An antibody Fv against a Campylobacter KH domain-containing protein

The starting design was an antibody Fv set against a KH domain-containing protein from an unclassified Campylobacter, lying across the target's strands and reaching its N-terminal helix. All structures and binding effects described here were computed, not measured.

Target sequence, possibly one domain of the protein: MVKEFIFTYAKTIAANPERLEIFVEEKENNLIDIVIMATKIDAGRLIGKSGKIITAIKTIAVNHKNTQKLNYKITVKTFDE

Starting design, numbered sequentially along each chain: VH: QVQLQESGPGLVAPSQSLSITCTVSGFPDSVPGLNWVRQPPGKGLEWLGMIANSEFIRYNSALKSRLSISKDNSKSQVFLKMNSLHTDDTARYYCARTEQQALAYWGQGTTLTVSS VL: DIVLTQSPASLSASVGETVTITCRASGNISFGLAWYQQKQGKSPQLLVYYASNLADGVPSRFSGSGSGTQYSLKINSLQPDDFGSYYCQHGLYIPYTFGGGTKLEIK

Folding the sequences together gives this model.
């Protein structure tokens, strides 16, 4: 559910939503590592000024109903040069 | 339109190493989400790994110690290397590009036979 | 790792019949499921992504459905060109995995 929320929200923000990729790994200690991979322009949009957009995404993801006690790490990365 | 083409050695002896090249055309200079998949004769598909960018490469956990994926963007090529080959590595090897979290584009595949 | 269990492993059907192939995931994959068709001697081809979206050029007699851990591929009015192997695949979590496949044969 959190992955679907993040991906849907990122598509709404992106100028090129068709180029967004999201990768998810289950790590030890109930950690879910989420990487949003985007164009340079869209990575900037997803991070936002002073990180305000990515912080909002993280806050909403933490407040999303999570009965499994999962921890989330959310990172925005760009495609290569 | 995106096109993928694999090329490889065809026949290799056990214990040697494999190098297969995926040449990609019809896409931007940087290709995200390129995957390697193999299929032994008469069997199912097995995901081997993927490269999303030069700093994001992931492998099938059972094969990780023998695999290496890299790319050369100037040649639009992605490479799969596999060490310490066994006869069980006999398979058709595909490259495939991720789009919308699915493997939307596939090469024709190249057959590797591992035999003494 | 998510294990995908496909059933049936093989299926015989006549032209014009409707068939359903199922894929069960060992954990919730939240619509992160794709279906592929592979004809003898050919590369796999994407049929369905996000559980229910048809890829470009796929006939509307194919449909995907499901949620959570239970997914299905339905083929209405089976055509001779539809025989071959079908695979489900999840792309939600690394590592990605495939189901064991379903071989569809024409009676």

CDR-H2 covered a hydrophobic patch formed by target Phe23, Val35 and Met37, using VH Met50, Ala52 and Phe56. Around it, VH Asn53 touched target Met37 and hydrogen-bonded to the Thr78 backbone, VH Arg58 formed a salt bridge with target Glu25, and VH Pro32 rested on target Phe79. In CDR-L3, VL Leu92, Tyr93 and Ile94 met target Lys3 and the strand from Phe23 to Glu26, while VL Ser30 lay against target Glu4.

Round 1. With the substitution VL L92E, predicted binding weakened relative to the baseline, the best design so far. Leu92 had leaned on target Lys3 and hydrogen-bonded to it through its own backbone. Glutamate kept the contact but lost the bond, and formed no salt bridge despite its complementary charge. The pose shifted, costing the VH contacts with target Thr78 and Phe79. Leucine was retained.

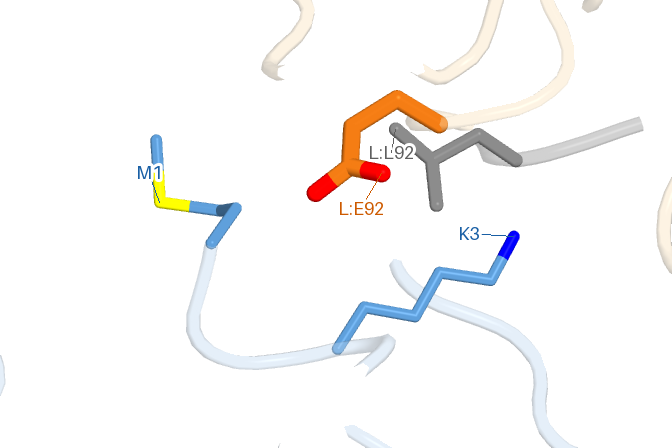
VL L92E, with the old side chain in gray, the new one in orange, and target Met1 and Lys3 in blue. Each close-up shows one of several predicted models, with close polar atoms joined by dashes; a bond that most other predictions lack is treated as absent in the text.

Round 2. The VL Y93R variant was expected to bind far less tightly than the baseline and was dropped. Tyr93 had lain against target Val24 and Glu26. Arginine could in principle pair with that glutamate, but the variant could not be placed reliably, suggesting that a flexible cation was a poor substitute for the ring.

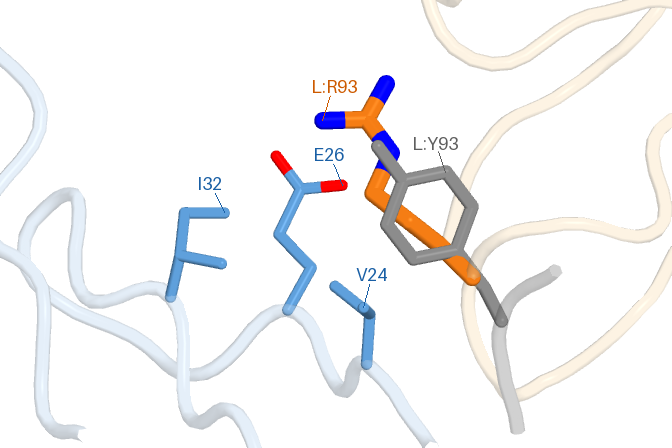
VL Y93R beside target Val24, Glu26 and Ile32.

Round 3. As for VL Y93H, the binder ended up with far worse predicted binding, and tyrosine stayed. No dependable model of the complex emerged. Histidine is aromatic but smaller and more polar, so a ring alone seemed insufficient against target Val24 and Glu26.

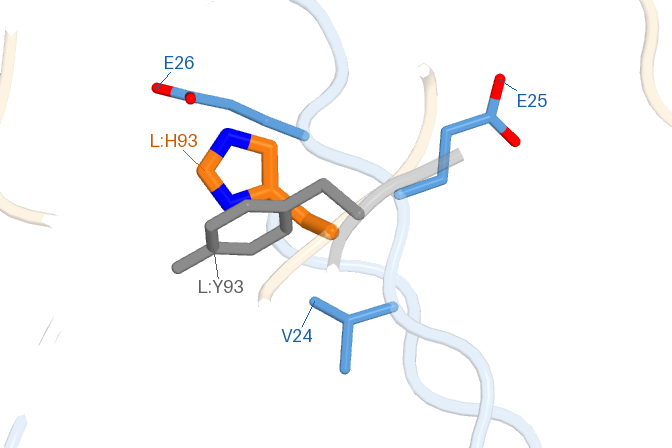
VL Y93H with target Val24, Glu25 and Glu26.

Round 4. VL Y93L greatly weakened predicted binding relative to the baseline and was discarded. Leucine offered a hydrophobic partner for target Val24, yet the binding mode became uncertain. Taken with arginine and histidine, this suggested that the site depended on tyrosine's combination of a broad, flat ring and a polar tip.

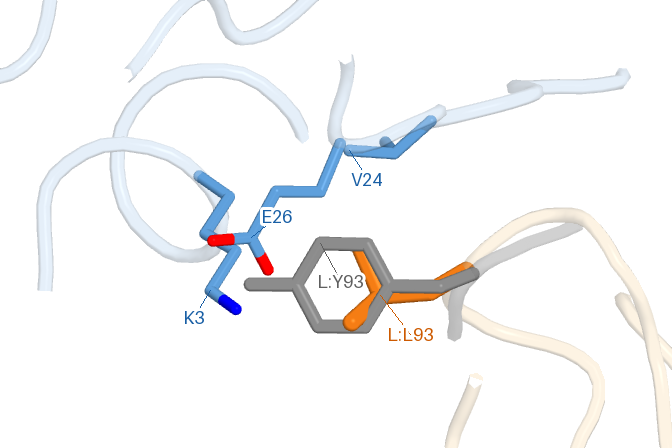
VL Y93L near target Lys3, Val24 and Glu26.

Round 5. The VL S30A variant was predicted to bind less tightly than the baseline, so serine remained. This CDR-L1 residue had touched target Glu4, and without its hydroxyl the Fv found no convincing position. A small polar group probably suited the acidic neighbor better than a methyl, although the baseline showed no hydrogen bond there.

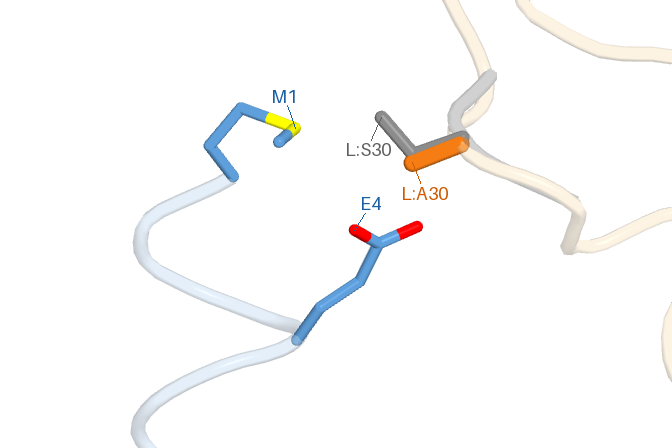
VL S30A laid onto the earlier design's pose, with target Met1 and Glu4.

Round 6. With VH R58Y, the binder came out binding worse in the prediction, and arginine was kept. Tyrosine exchanged the salt bridge to target Glu25 for contact with Phe23. The pose moved, bringing VL Asn28 to target Glu4 and VL Tyr93 to target Phe7 while breaking the VH contacts with target Thr78 and Phe79. The new packing apparently did not repay those losses.

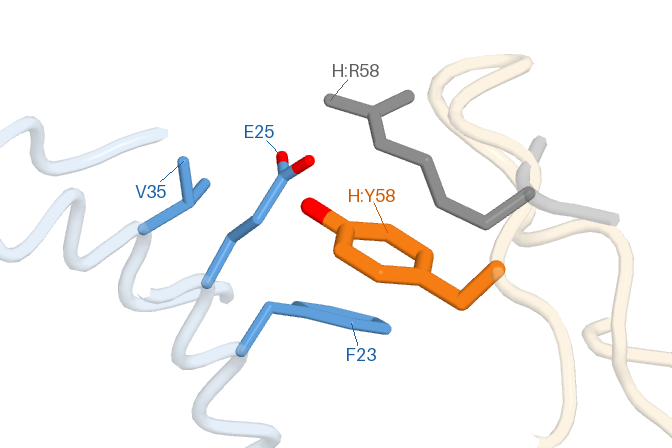
VH R58Y with target Phe23, Glu25 and Val35.

Round 7. VL L92Q lowered computed binding relative to the baseline and was set aside. The model was too uncertain to show what became of the contact with target Lys3. Since neutral glutamine and charged glutamate both fell short, the loss of leucine's nonpolar bulk was a likelier cause than charge alone.

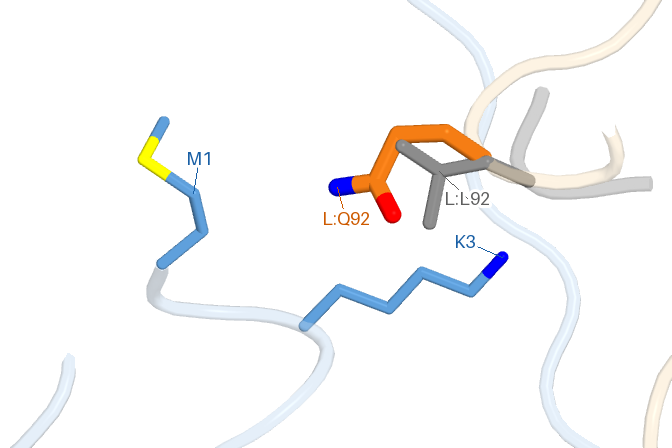
VL L92Q beside target Met1 and Lys3.

Round 8. The VL Y96W variant was expected to bind more tightly than the baseline and replaced it. Tyr96 in CDR-L3 had only grazed target Phe23, whereas the larger indole settled against it, plausibly covering more of the hydrophobic patch. Elsewhere, VH Lys71 and Asn73 reached target Asp80 and VH Gln101 hydrogen-bonded to the backbone of target Ile22, although VH Pro32 left target Phe79.

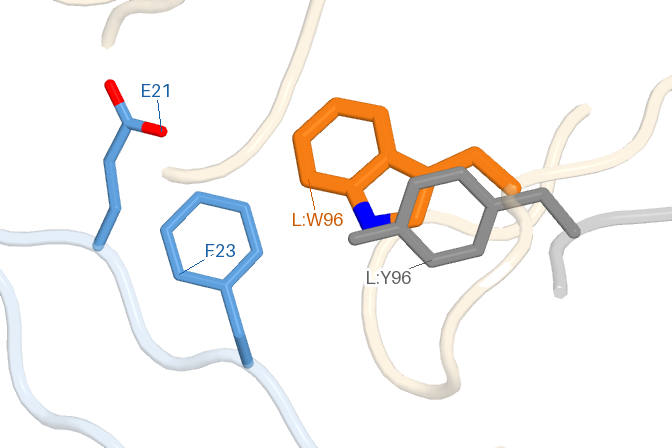
VL Y96W with target Glu21 and Phe23.

Round 9. As for VH N53I, modelled binding ended up far worse, and asparagine stayed. Its amide had hydrogen-bonded to the backbone of target Thr78, which an isoleucine side chain cannot do. The variant gave no trustworthy complex, and either the missing bond or the branched shape could have been responsible.

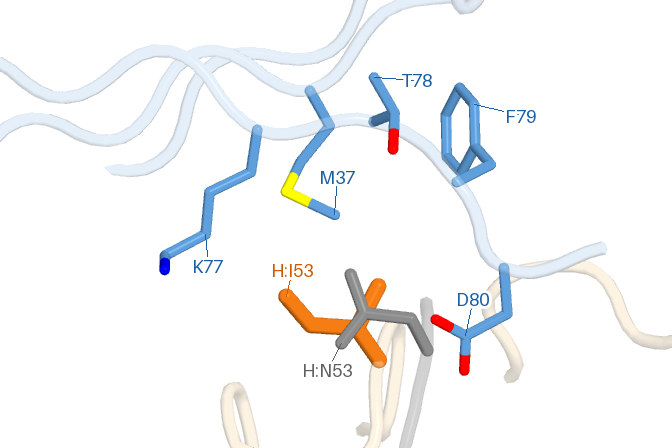
VH N53I among target Met37, Lys77, Thr78, Phe79 and Asp80.

Round 10. Together, VH D29Y and F56Q sharply weakened predicted binding relative to the baseline, and neither was kept. In that baseline, VH Asp29 formed a salt bridge with target Arg19, and VH Phe56 nestled among target Phe23, Val35, Met37 and Lys77. The pair removed both a charge partner and a hydrophobic ring, leaving the pose in doubt and their separate costs unknown.

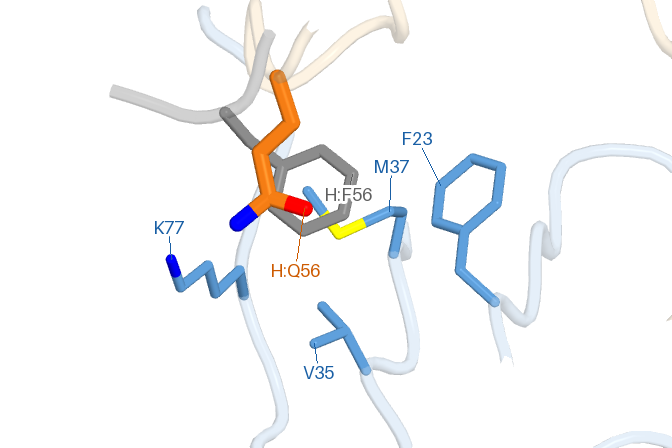
VH F56Q with target Phe23, Val35, Met37 and Lys77.

Round 11. The variant carrying VH F27Y and F56N was predicted to bind far less tightly than the baseline and was rejected. It could not be positioned with assurance. VH Phe27 had made no consistent target contact, so placing a small amide over the hydrophobic patch at position 56 was the more suspect change, though an effect on CDR-H1 shape could not be excluded.

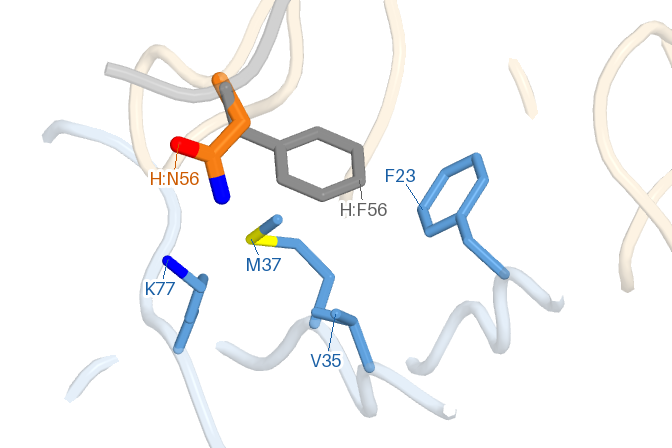
VH F56N laid onto the earlier design's pose, with target Phe23, Val35, Met37 and Lys77.

Round 12. With VH S30R and Q101E, the binder ended up far worse in computed binding, and the baseline stood. VH Ser30 had touched target Glu81, while VH Gln101 in CDR-H3 had contacted target Ile22 and hydrogen-bonded to its backbone. Glutamate lacks the amide's donor group, and arginine is much bulkier than serine. With both changed and no reliable structure, neither explanation could be singled out.

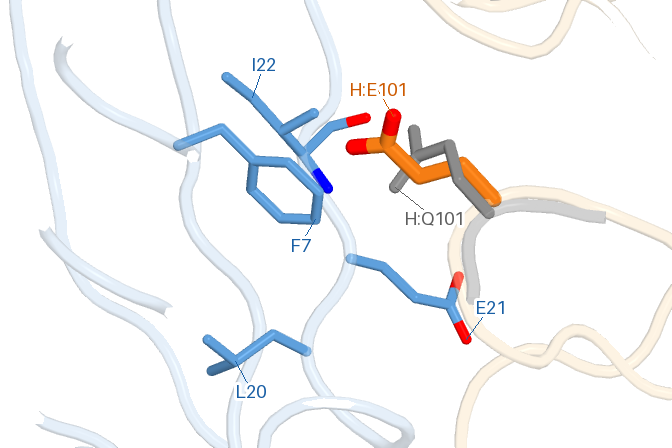
VH Q101E laid onto the earlier design's pose, with target Phe7, Leu20, Glu21 and Ile22.

Round 13. VH V31G improved predicted binding relative to the baseline and was carried forward. Valine had merely brushed target Asp80, and glycine scarcely reached Phe79, so direct contacts did not explain the gain. Glycine may have let CDR-H1 settle differently, since VH Pro32 now met target Arg19 and Glu21, and the VH Gly33 backbone hydrogen-bonded to that glutamate. A close approach between the positive charges of VH Arg97 and target Arg19 disappeared, as did the packing of VH Gln101 against target Ile22.

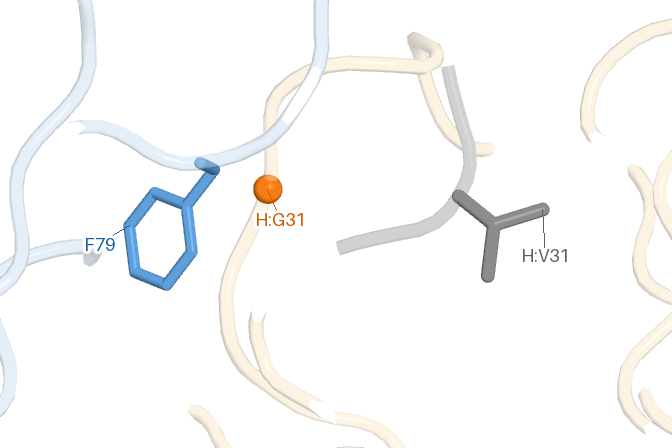
VH V31G near target Phe79, with the old binder laid onto the new pose.

Round 14. The variant combining VH P32Y and T98L was expected to bind more tightly than the baseline, and both substitutions were adopted. Proline had rested against target Arg19, Glu21 and Phe79, whereas tyrosine only skimmed Arg19, Phe79 and Asp80. In CDR-H3, leucine gave up threonine's hydrogen bond to target Glu21 but stayed against it and also reached Phe23. The VH Gly31 backbone gained hydrogen bonds to target Arg19 and Asp80, and VH Asn53 met that aspartate. VH Gly33 lost its bond to target Glu21, and VH Glu99 and Gln100 lost interactions with target Glu18. Fuller burial of target Phe23 and a rearranged CDR-H1 were both plausible causes, as neither substitution was tested alone.

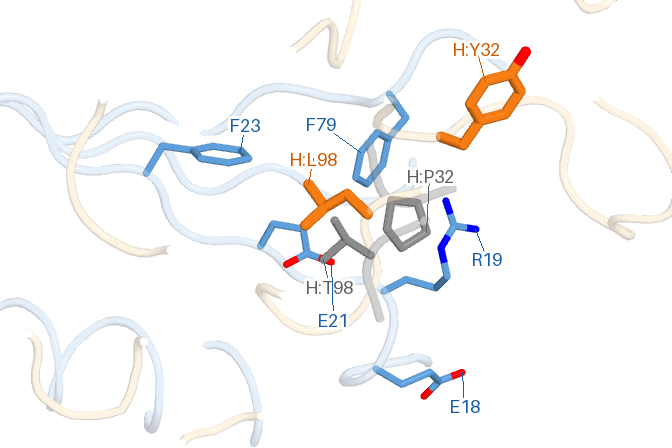
VH P32Y and T98L with target Glu18, Arg19, Glu21, Phe23 and Phe79.

Round 15. As for VH Y32E and F56Q, the binder was predicted to bind far worse, and both were dropped. No credible pose was found. VH Tyr32 had made only glancing contacts, while VH Phe56 had covered target Phe23, Val35 and Met37. Every variant with an amide at position 56 had fared very poorly, pointing to the lost ring, but each also carried another substitution.

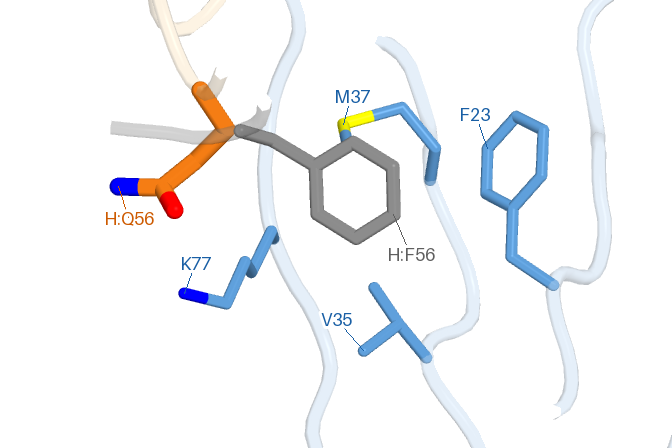
VH F56Q laid onto the earlier design's pose, with target Phe23, Val35, Met37 and Lys77.

The best design overall came from round 14 and carried VL Y96W with VH V31G, P32Y and T98L. Its interface was modelled with confidence, and its predicted binding was far better than that of the starting design.

Final design: VH: QVQLQESGPGLVAPSQSLSITCTVSGFPDSGYGLNWVRQPPGKGLEWLGMIANSEFIRYNSALKSRLSISKDNSKSQVFLKMNSLHTDDTARYYCARLEQQALAYWGQGTTLTVSS VL: DIVLTQSPASLSASVGETVTITCRASGNISFGLAWYQQKQGKSPQLLVYYASNLADGVPSRFSGSGSGTQYSLKINSLQPDDFGSYYCQHGLYIPWTFGGGTKLEIK

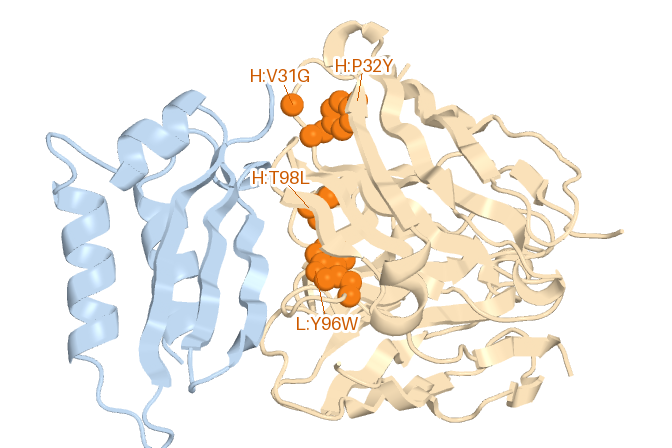
The final complex, with the target in pale blue, the binder in pale orange and the side chains that differ from the start as orange spheres.

The predictions favored hydrophobic cover for target Phe23, Val35 and Met37, supplied by VH Met50, Ala52, Phe56 and Leu98 and by a large aromatic at VL 96. Around that core they favored specific polar partners: VH Arg58 for target Glu25, VH Asn53 for the target Thr78 backbone and VL Ser30 for target Glu4. Less certainly, they supported VH Asp29 for target Arg19 and VH Gln101 for the target Ile22 backbone. Along the target strand they preferred leucine at VL 92 and tyrosine at VL 93, with the backbones of VL Leu92 and Ile94 pairing with target Val24 in the final model. At VH 31, they favored glycine over valine. The changes to avoid were polar replacements at VL 92 and probably VH 56, the exchange of established polar partners for hydrophobic bulk, and charges introduced merely because an opposite charge lay nearby.